Interviewer: How does an antibody grip a surface of β-strands where greasy side chains lie among charges and backbone polar groups? That is the problem posed by large ribosomal subunit protein bL21, from candidate-phyla bacteria.

The target is: MFAVIESKGFQYVVTKGQKIKIPAIIAEKGKEVEFDKVLMIKDNGKTLVGKPYVEGAKVKGIVKECGRFPKIVVFKFIRKEKYRRKRGHHQAFCEVEITSIQR

The starting antibody Fv is: VH: QVQLVQSGAEVKKPGASVKVSCKASGYTSDLYLMHWVRQAPGQGLEWMGRIWSEIPLPKYAPRLQDRVTMTRDTSTSTVYMELSSLRSEDTAVYYCARSEPQGPIDYWGQGTTVTVSS VL: DVVMTQSPLSLPVTLGQPASISCKSSQSLLHFDGNTLLHWFQQRPGQSPRRLIYKVSNRDSGVPDRFSGSGSGTDFTLKISRVEAEDVGVYYCMQDLQMTLTFGQGTRLEIK

Predicted complex (target, then binder):
């Protein structure tokens, strides 16, 4: 069984027990999260397709950790003083383990 | 091995429509994206949109969204791209291209030449 | 929309010499899964495009090791260490963040 879910402009193909990384949320390890935008569920050759979402379907997960990716270097010019400044950006994520796919 | 086979060349007049087909064959996953990409003579690649193999939710490039329709026939593993209100600048080779949901394009069709002339 | 900008647009190269193609995106191509979704395609004359490099630096099956990709964030480079006659064609960078695609304008590589 797998599902296609949508969250914050990203789509994920998920199965129970799979870990996915989503944009960071305010959550501690062990918090349950719910994905209610379910585009499709496939189960033993039987397919439920949403219009656009499968009505009543939910995908649940548990936050395993939240973290940041390595720095992304961005160059910036400050107009008034005309200097070049190097800045690091840390893109934040939460890792979620999928615990159930409910039809 | 996946193969993408497109319908044959088309010659159209301005204002008409064209519908190009793309049939997937060989070993394919149950769920994939089919993209349409066109290339005018001597020009680069332009993404037109994509449709899921199993989900009726196409996404179109903003420049074309008023004129393009993508559909699928899951029983024949065929996707279609229809472009309406044709103009001379729509003269191009039209490619279908497949990707896994979480991967980049991995297979391309042979291309379909569409010529729009008066 | 993500804009992809390639340079140079025309690249005449002597056989056996290196070539380098730049691709810049209007925004970061880093996905939340940690992958950077920047890919390179080659289109030989009269052929459909083919994938060369995916996720910045991974060579596709059957792609010679003279091809390499690098970069991060918004700045990316495709390099050919020693250009061969069969490398003639147009090279495109492409992003597929959120399952929508944008191509660079293409770089035409020719033997001079």
């Amino acid at each position: 069984m797998f599902a296609v879910i949508e969250s914050k402009g990203f789509q994920y193909v998920v199965t129970k027990g799979q870990k996915i990384k989503i944009p960071a949320i305010i959550a501690e390890k062990g918090k349950e999260v719910e994905f209610d935008k379910v585009l499709m569920i496939k189960d033993n050759g039987k397919t439920l397709v949403g219009k656009p979402y499968v009505e009543g379907a939910k995908v649940k997960g548990i936050v395993k950790e939240c973290g940041r990716f390595p720095k992304i270097v961005v160059f910036k010019f400050i107009r008034k003083e005309k200097y070049r400044r190097k800045r690091g950006h840390h893109q934040a994520f939460c890792e979620v383990e999928i615990t159930s796919i409910q039809r | 091995q996946v193969q993408l086979v497109q319908s044959g060349a088309e010659v159209k007049k301005p204002g008409a429509s064209v519908k190009v087909s793309c049939k997937a064959s060989g070993y394919t996953s149950d769920l994939y994206l089919m993209h349409w990409v066109r290339q005018a003579p001597g020009q680069g690649l332009e993404w037109m949109g994509r449709i899921w193999s199993e989900i009726p939710l196409p996404k179109y490039a903003p420049r074309l969204q008023d004129r393009v329709t993508m559909t699928r026939d899951t029983s024949t593993s065929t996707v279609y791209m229809e472009l309406s209100s044709l103009r001379s600048e729509d003269t191009a080779v039209y490619y279908c291209a497949r990707s896994e949901p979480q991967g980049p394009i991995d297979y391309w069709g042979q291309g379909t030449t569409v010529t729009v002339s008066s | 929309d993500v804009v992809m900008t390639q340079s140079p647009l025309s690249l005449p190269v002597t056989l056996g010499q290196p070539a380098s193609i730049s691709c810049k995106s209007s925004q970061s191509l880093l996905h939340f899964d940690g992958n950077t979704l920047l890919h390179w395609f080659q289109q030989r004359p009269g052929q459909s495009p083919r994938r060369l490099i995916y996720k910045v630096s991974n060579r596709d099956s059957g792609v010679p090791d003279r091809f390499s990709g690098s970069g991060s964030g918004t700045d990316f480079t495709l390099k050919i260490s020693r250009v061969e006659a069969e490398d003639v064609g147009v090279y495109y960078c492409m992003q597929d963040l959120q399952m929508t695609l944008t191509f660079g304008q293409g770089t035409r590589l020719e033997i001079k």

Designer: Every structure and outcome here is computed, with binding inferred from models of the complex rather than measured. HC and LC mark the antibody's heavy and light chains, each numbered sequentially; residues without a chain label belong to the target.

Interviewer: True or false: HC I55→V, in CDR-H2, strengthens binding.

Designer: False; predicted binding gets weaker. The isoleucine rests against target V4 and M40, while the valine design has no reliable placement. Losing a methylene may loosen that hydrophobic fit. The starting design remains the reference, the best so far.

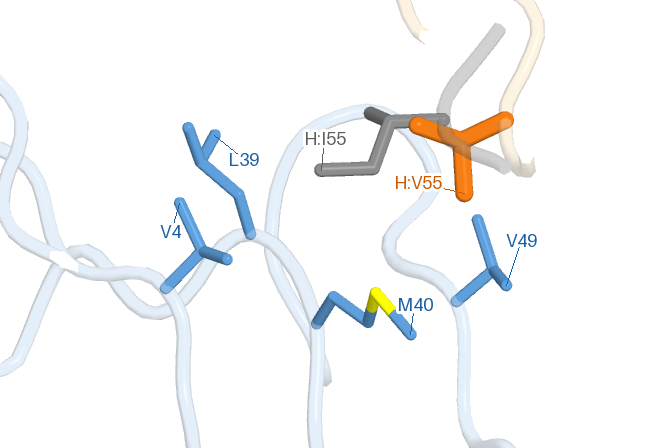
HC I55→V overlaid on the earlier pose, with the old side chain gray, the new one orange, and target V4, L39, M40 and V49 blue. Each close-up shows one of several predicted models, with close polar atoms joined by dashes; the description keeps to bonds found in a majority of the models.

Interviewer: What does LC M99→Q, in CDR-L3, do to complex formation?

Designer: It is predicted to favor it. Methionine lies against Q11, whereas glutamine hydrogen-bonds to the backbone of G9, so its amide probably supplies a directional anchor. CDR-L1 also shifts, gaining contacts with F69 and K21 and losing others with Q91 and F10. This becomes the reference.

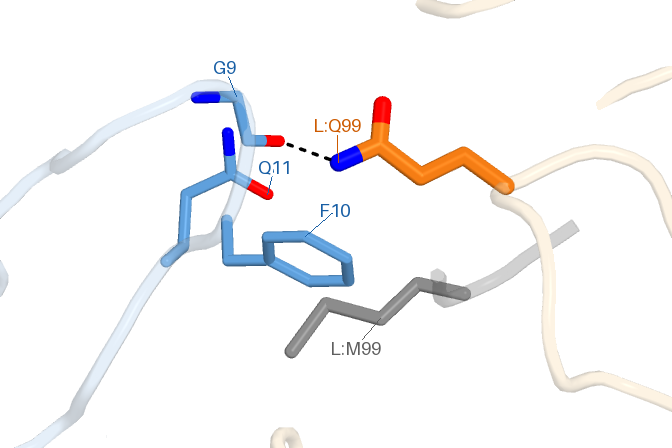
LC M99→Q beside target G9, F10 and Q11, with the old binder overlaid on the new pose.

Interviewer: Is HC L57→H, in CDR-H2, worth pursuing?

Designer: Not for binding, which is predicted to stay about the same. Leucine touches L39; histidine instead meets P52 and hydrogen-bonds to the G50 backbone. Other polar contacts appear, but CDR-L1 gives up its recent gains, so the changes may cancel. Leucine stays.

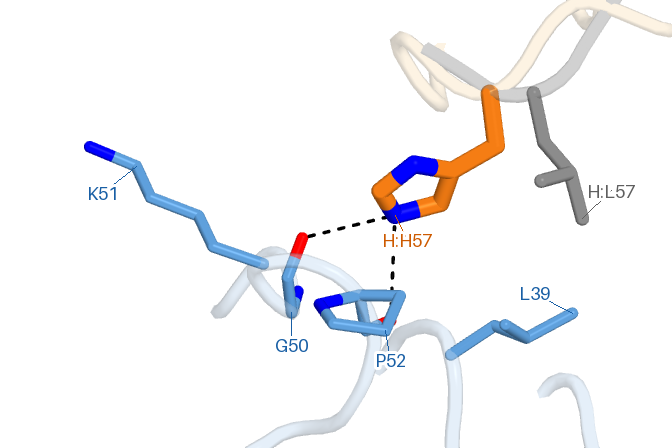
HC L57→H with target L39, G50, K51 and P52.

Interviewer: True or false: LC H31→Y, in CDR-L1, improves binding.

Designer: False; modelled binding is essentially unchanged. Histidine only grazes F10, F69 and Q91, and tyrosine settles against F10. That aromatic contact apparently adds little, and the reference stands.

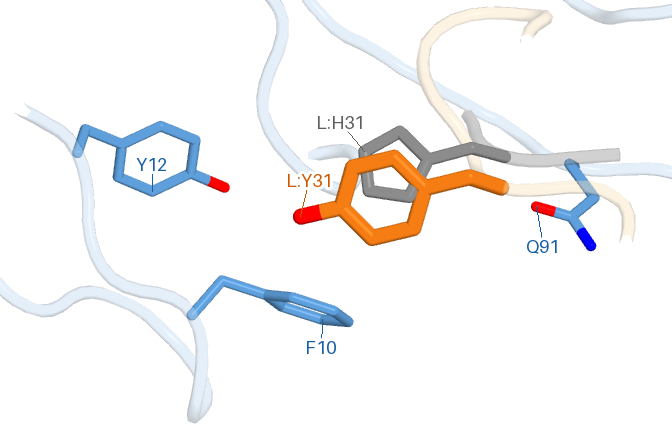
LC H31→Y with target F10, Y12 and Q91.

Interviewer: Predict the effect of HC W52→H, in CDR-H2.

Designer: Complex formation is predicted to be strongly disfavored. Tryptophan covers V4 and Q11, and with histidine no dependable binding arrangement emerges. The smaller, more polar ring probably cannot replace the broad indole face, so tryptophan stays.

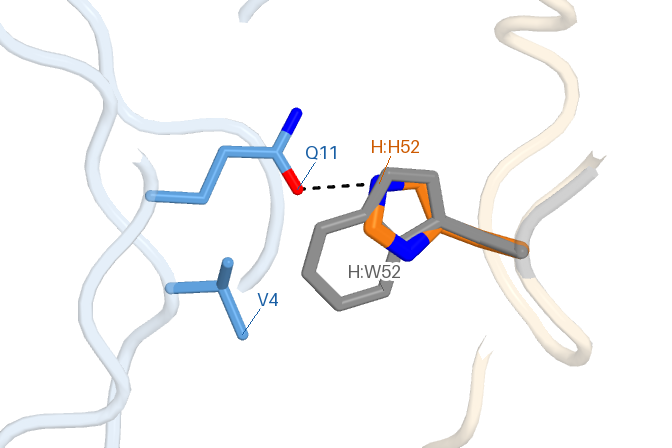
HC W52→H with target V4 and Q11.

Interviewer: Is a design combining HC E54→D and LC G34→D worth pursuing?

Designer: No, it is expected to bind far worse. The CDR-H2 glutamate leans on M40 and the CDR-L1 glycine brushes F69; afterward, the antibody's position is uncertain. Shortening glutamate removes nonpolar surface, and replacing glycine adds charge and restricts the loop, but neither can be singled out. Both mutations are dropped.

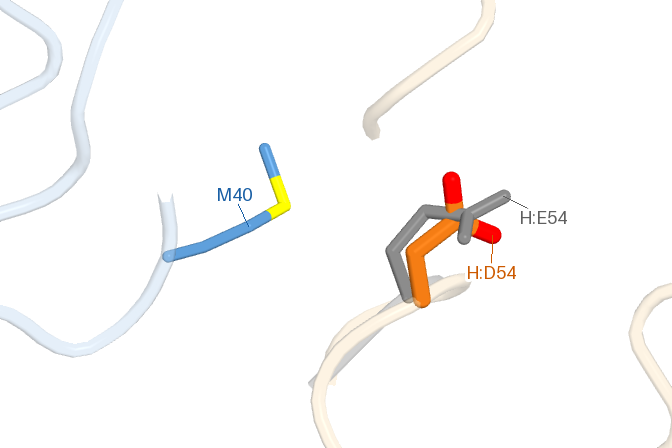
HC E54→D with target M40.

Interviewer: True or false: HC I55→L together with LC D33→F strengthens binding.

Designer: False; computed binding weakens. Leucine still meets V4 and M40, and the CDR-L1 phenylalanine keeps aspartate's contact with K21 while adding Y12. The salt bridge to K42 passes from HC D30 to HC E54. These contacts don't explain the decline, and neither mutation is kept.

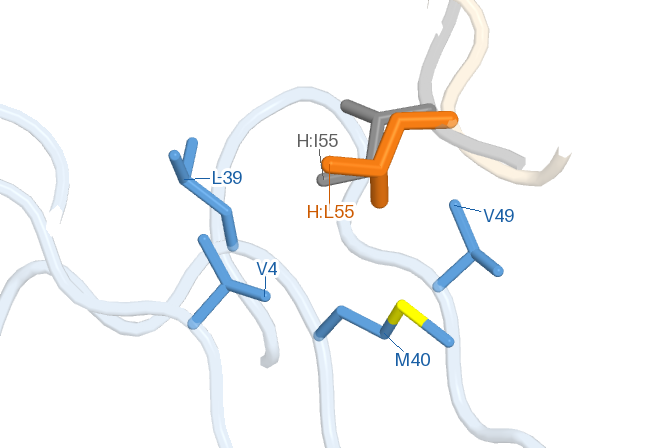
HC I55→L with target V4, L39, M40 and V49.

Interviewer: How does HC E54→L affect complex formation?

Designer: The prediction is favorable. Both side chains lie against M40, but leucine offers that methionine a nonpolar partner, probably avoiding the cost of stripping water from a carboxylate. Elsewhere, LC Q99 takes over contact with F10 from LC F32, and LC D33 leaves K21. This design is the new reference.

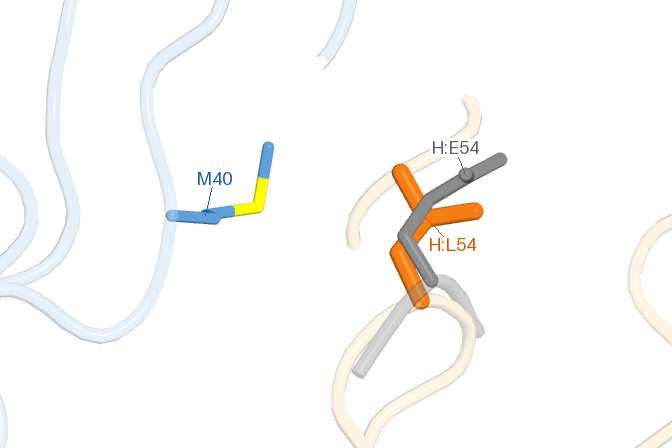
HC E54→L with target M40.

Interviewer: Does LC F32→E, in CDR-L1, merit pursuing?

Designer: No, predicted binding is far worse. Phenylalanine contacts K21, P23 and F69. Glutamate retains P23 and F69 but loses K21, forming no salt bridge despite the opposite charge, and other packing on V13 and F10 is lost. This patch seems to prefer nonpolar surface, and the reference holds.

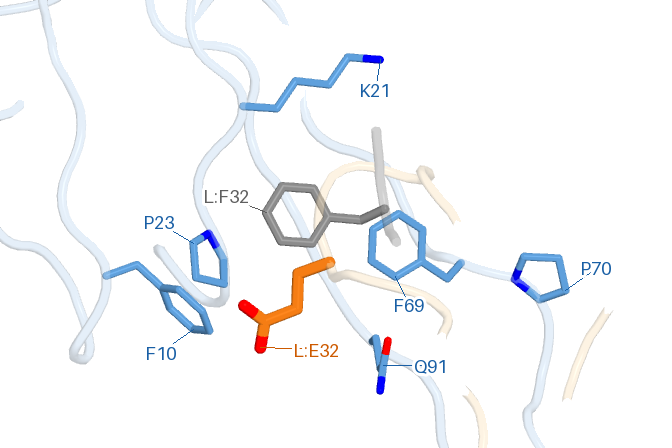
LC F32→E with target residues including K21, P23 and F69.

Interviewer: True or false: HC I55→P tightens binding.

Designer: False; it becomes much weaker in the model. Isoleucine now spans V4, L39 and M40, and proline misses V4. Across the interface, LC Q99 loses its hold on G9 and F10. Proline's constrained ring may reshape the loop and shift the antibody, so isoleucine remains.

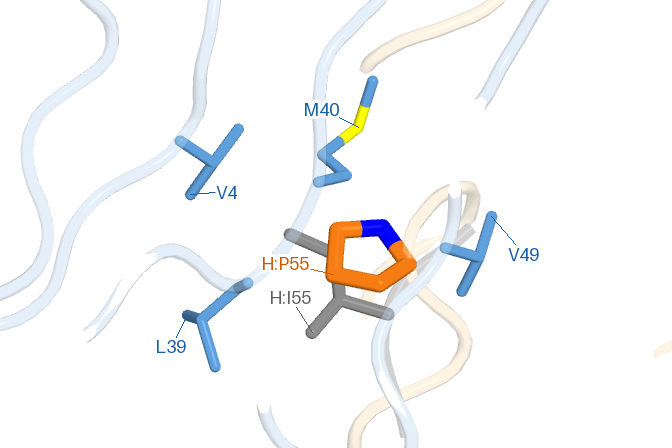
HC I55→P with target V4, L39, M40 and V49.

Interviewer: Predict the outcome of HC P58→A with LC F32→M.

Designer: Complex formation is predicted to be favored. Neither proline nor alanine at that CDR-H2 position steadily touches the target. Methionine keeps phenylalanine's partners, K21, P23 and F69, adds F93, and hydrogen-bonds through its own backbone to K21.

Nearby, LC S26 and LC S28 form backbone-to-backbone hydrogen bonds with V74 and I72, much as neighboring strands do, and LC Q27 meets V73. Methionine's flexibility might let the loop settle there, but an indirect effect of alanine cannot be excluded. Both mutations enter the reference.

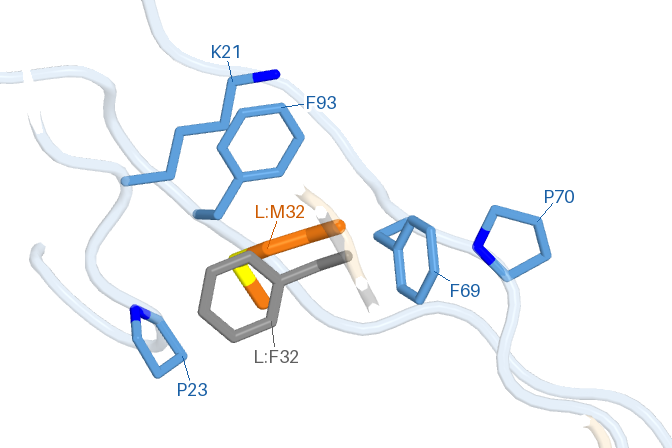
LC F32→M with target K21, P23, F69, P70 and F93.

Interviewer: Is the reversion HC L54→E worth pursuing in this setting?

Designer: No, it is predicted to bind worse. Glutamate touches M40 as leucine does, but HC L31 loses V13 and HC W52 loses V4. This supports the idea that a charge fits poorly beside M40. Leucine is retained.

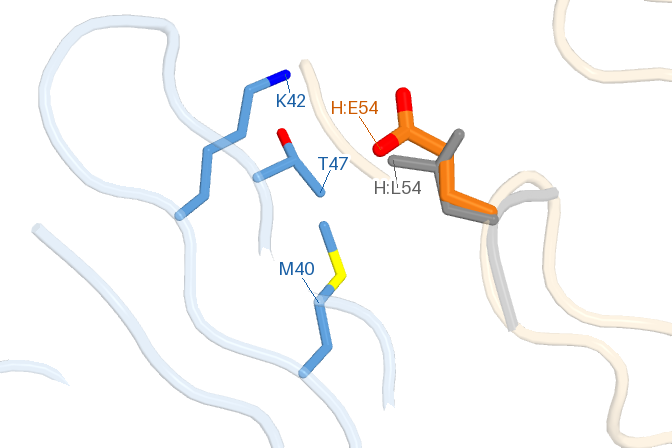
HC L54→E with target M40, K42 and T47.

Interviewer: True or false: LC Q99→F strengthens binding.

Designer: False; expected binding is weaker. Glutamine bonds to the G9 backbone and rests on F10, while phenylalanine finds no lasting contact, and LC Q27 slips off V73. The ring cannot supply the amide's hydrogen bond, which probably matters more here than hydrophobic bulk. Glutamine stays.

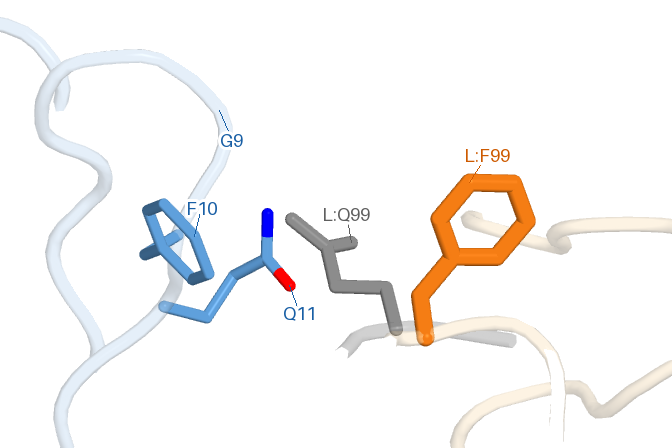
LC Q99→F with target G9, F10 and Q11.

Interviewer: What happens to complex formation with HC I55→R?

Designer: It is predicted to be heavily disfavored. Isoleucine's fit against V4, L39 and M40 gives way to a complex that cannot be modelled reliably. A long, charged side chain is probably a poor match for that greasy cluster. The reference is unchanged.

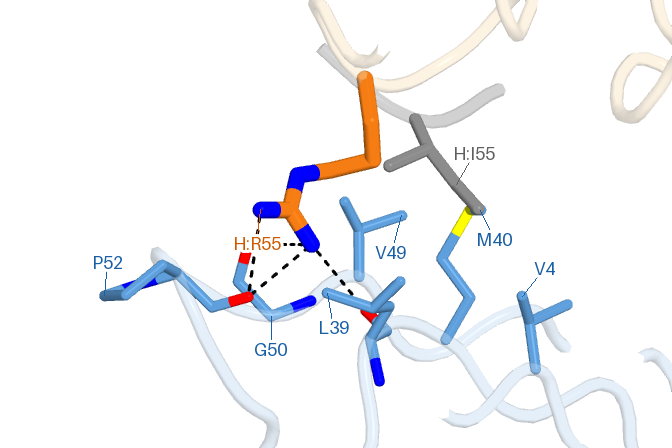
HC I55→R with target residues including V4, L39, M40 and V49.

Interviewer: Is HC D30→W, in CDR-H1, worth taking further?

Designer: No, computed binding is worse. Aspartate forms a salt bridge with K42, whereas tryptophan lies against M40 and K42. The added surface apparently fails to repay the lost charge pairing, so aspartate is kept.

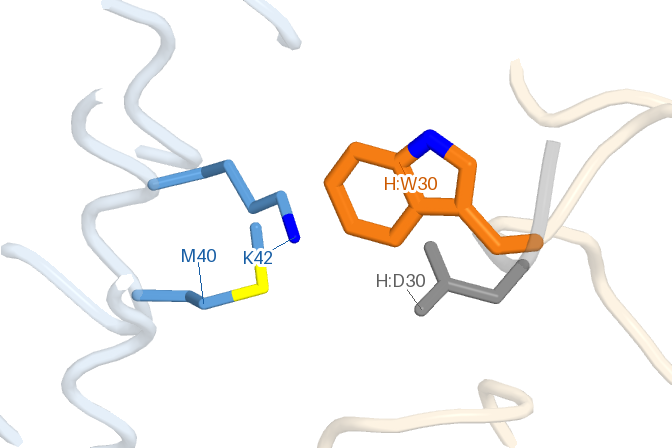
HC D30→W with target M40 and K42.

Interviewer: True or false: HC L54→M improves binding.

Designer: False; predicted binding is about the same. Methionine preserves leucine's contact with M40, suggesting that either sizeable nonpolar side chain serves. The reference keeps leucine.

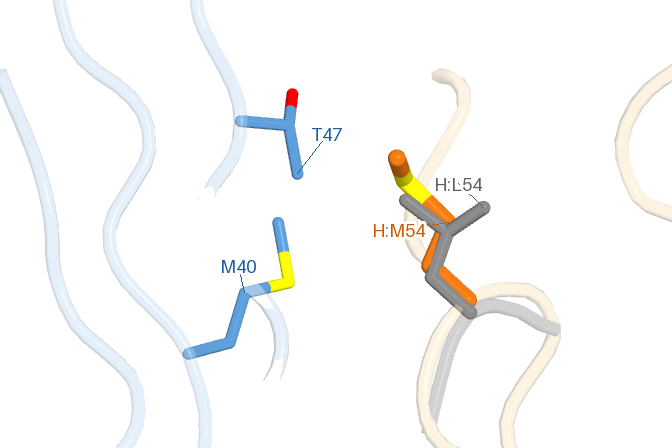
HC L54→M with target M40 and T47.

Interviewer: Predict the effect of HC L54→T.

Designer: Complex formation is disfavored in the model. Where leucine sits against M40, threonine only skims M40 and V49, probably being too short and polar. LC M32 gains I22, but CDR-L1 loses its backbone bonds to I72 and V74 and its contact with V73. The mutation is set aside.

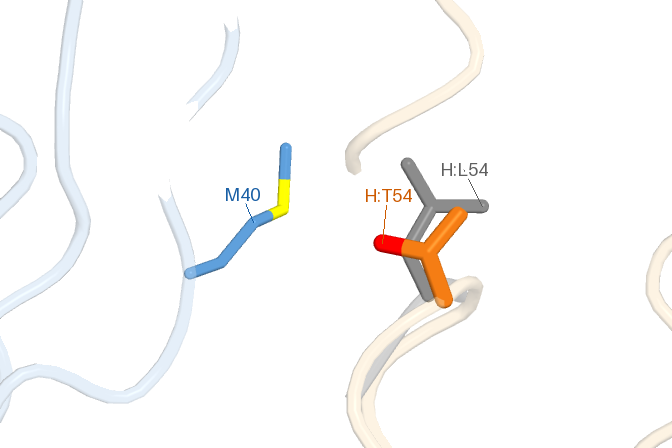
HC L54→T with target M40.

Interviewer: Is HC L57→T worth pursuing?

Designer: No, it is expected to bind worse. In this reference leucine rests on Q11, while threonine scarcely reaches Q11 or L39. HC W52 gains a hydrogen bond to Q11, yet the same CDR-L1 contacts along I72 to V74 disappear. Since histidine is tolerated in an earlier reference, reach may matter more than polarity. Leucine stays.

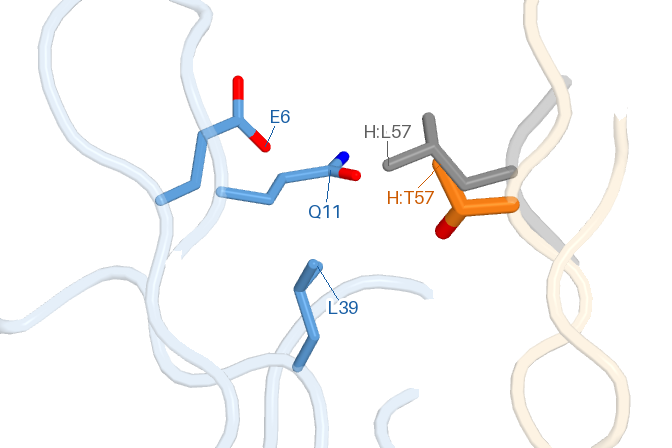
HC L57→T with target E6, Q11 and L39.

Interviewer: Which design comes out best overall?

Designer: The one carrying HC E54→L, HC P58→A, LC F32→M and LC M99→Q. It is predicted to bind far better than the start, with a confidently modelled interface.

Its sequence is: VH: QVQLVQSGAEVKKPGASVKVSCKASGYTSDLYLMHWVRQAPGQGLEWMGRIWSLIPLAKYAPRLQDRVTMTRDTSTSTVYMELSSLRSEDTAVYYCARSEPQGPIDYWGQGTTVTVSS VL: DVVMTQSPLSLPVTLGQPASISCKSSQSLLHMDGNTLLHWFQQRPGQSPRRLIYKVSNRDSGVPDRFSGSGSGTDFTLKISRVEAEDVGVYYCMQDLQQTLTFGQGTRLEIK

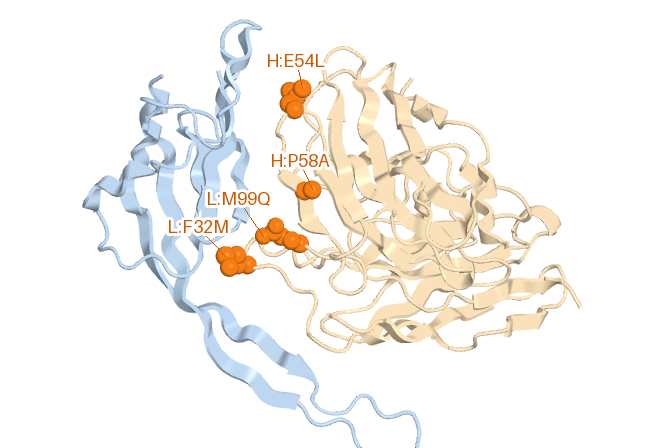
The whole final complex, with the target pale blue, the binder pale orange and side chains that differ from the start as orange spheres.

Interviewer: So what does this target want from a binder?

Designer: The predictions favor a well-fitted hydrophobic CDR-H2 over V4, V13, L39 and M40: tryptophan at HC 52, leucine or methionine at HC 54, and isoleucine at HC 55, with a side chain of leucine's reach at HC 57. HC L31 and HC P101 also cover V13. Polar groups are favored where they have a definite partner, as with HC D30 and K42, or LC Q99 and the G9 backbone.

On the light-chain side, they favor a nonpolar residue at LC 32 against P23 and F69, with methionine's advantage seen only alongside HC A58. The CDR-L1 backbone pairs with I72 and V74, and framework LC D75 forms a salt bridge with R84, although LC K24 puts a like charge nearby.

They argue against charges at HC 54, HC 55 or LC 32, proline at HC 55, shrinking the CDR-H2 contact residues, and trading a polar anchor for aromatic bulk.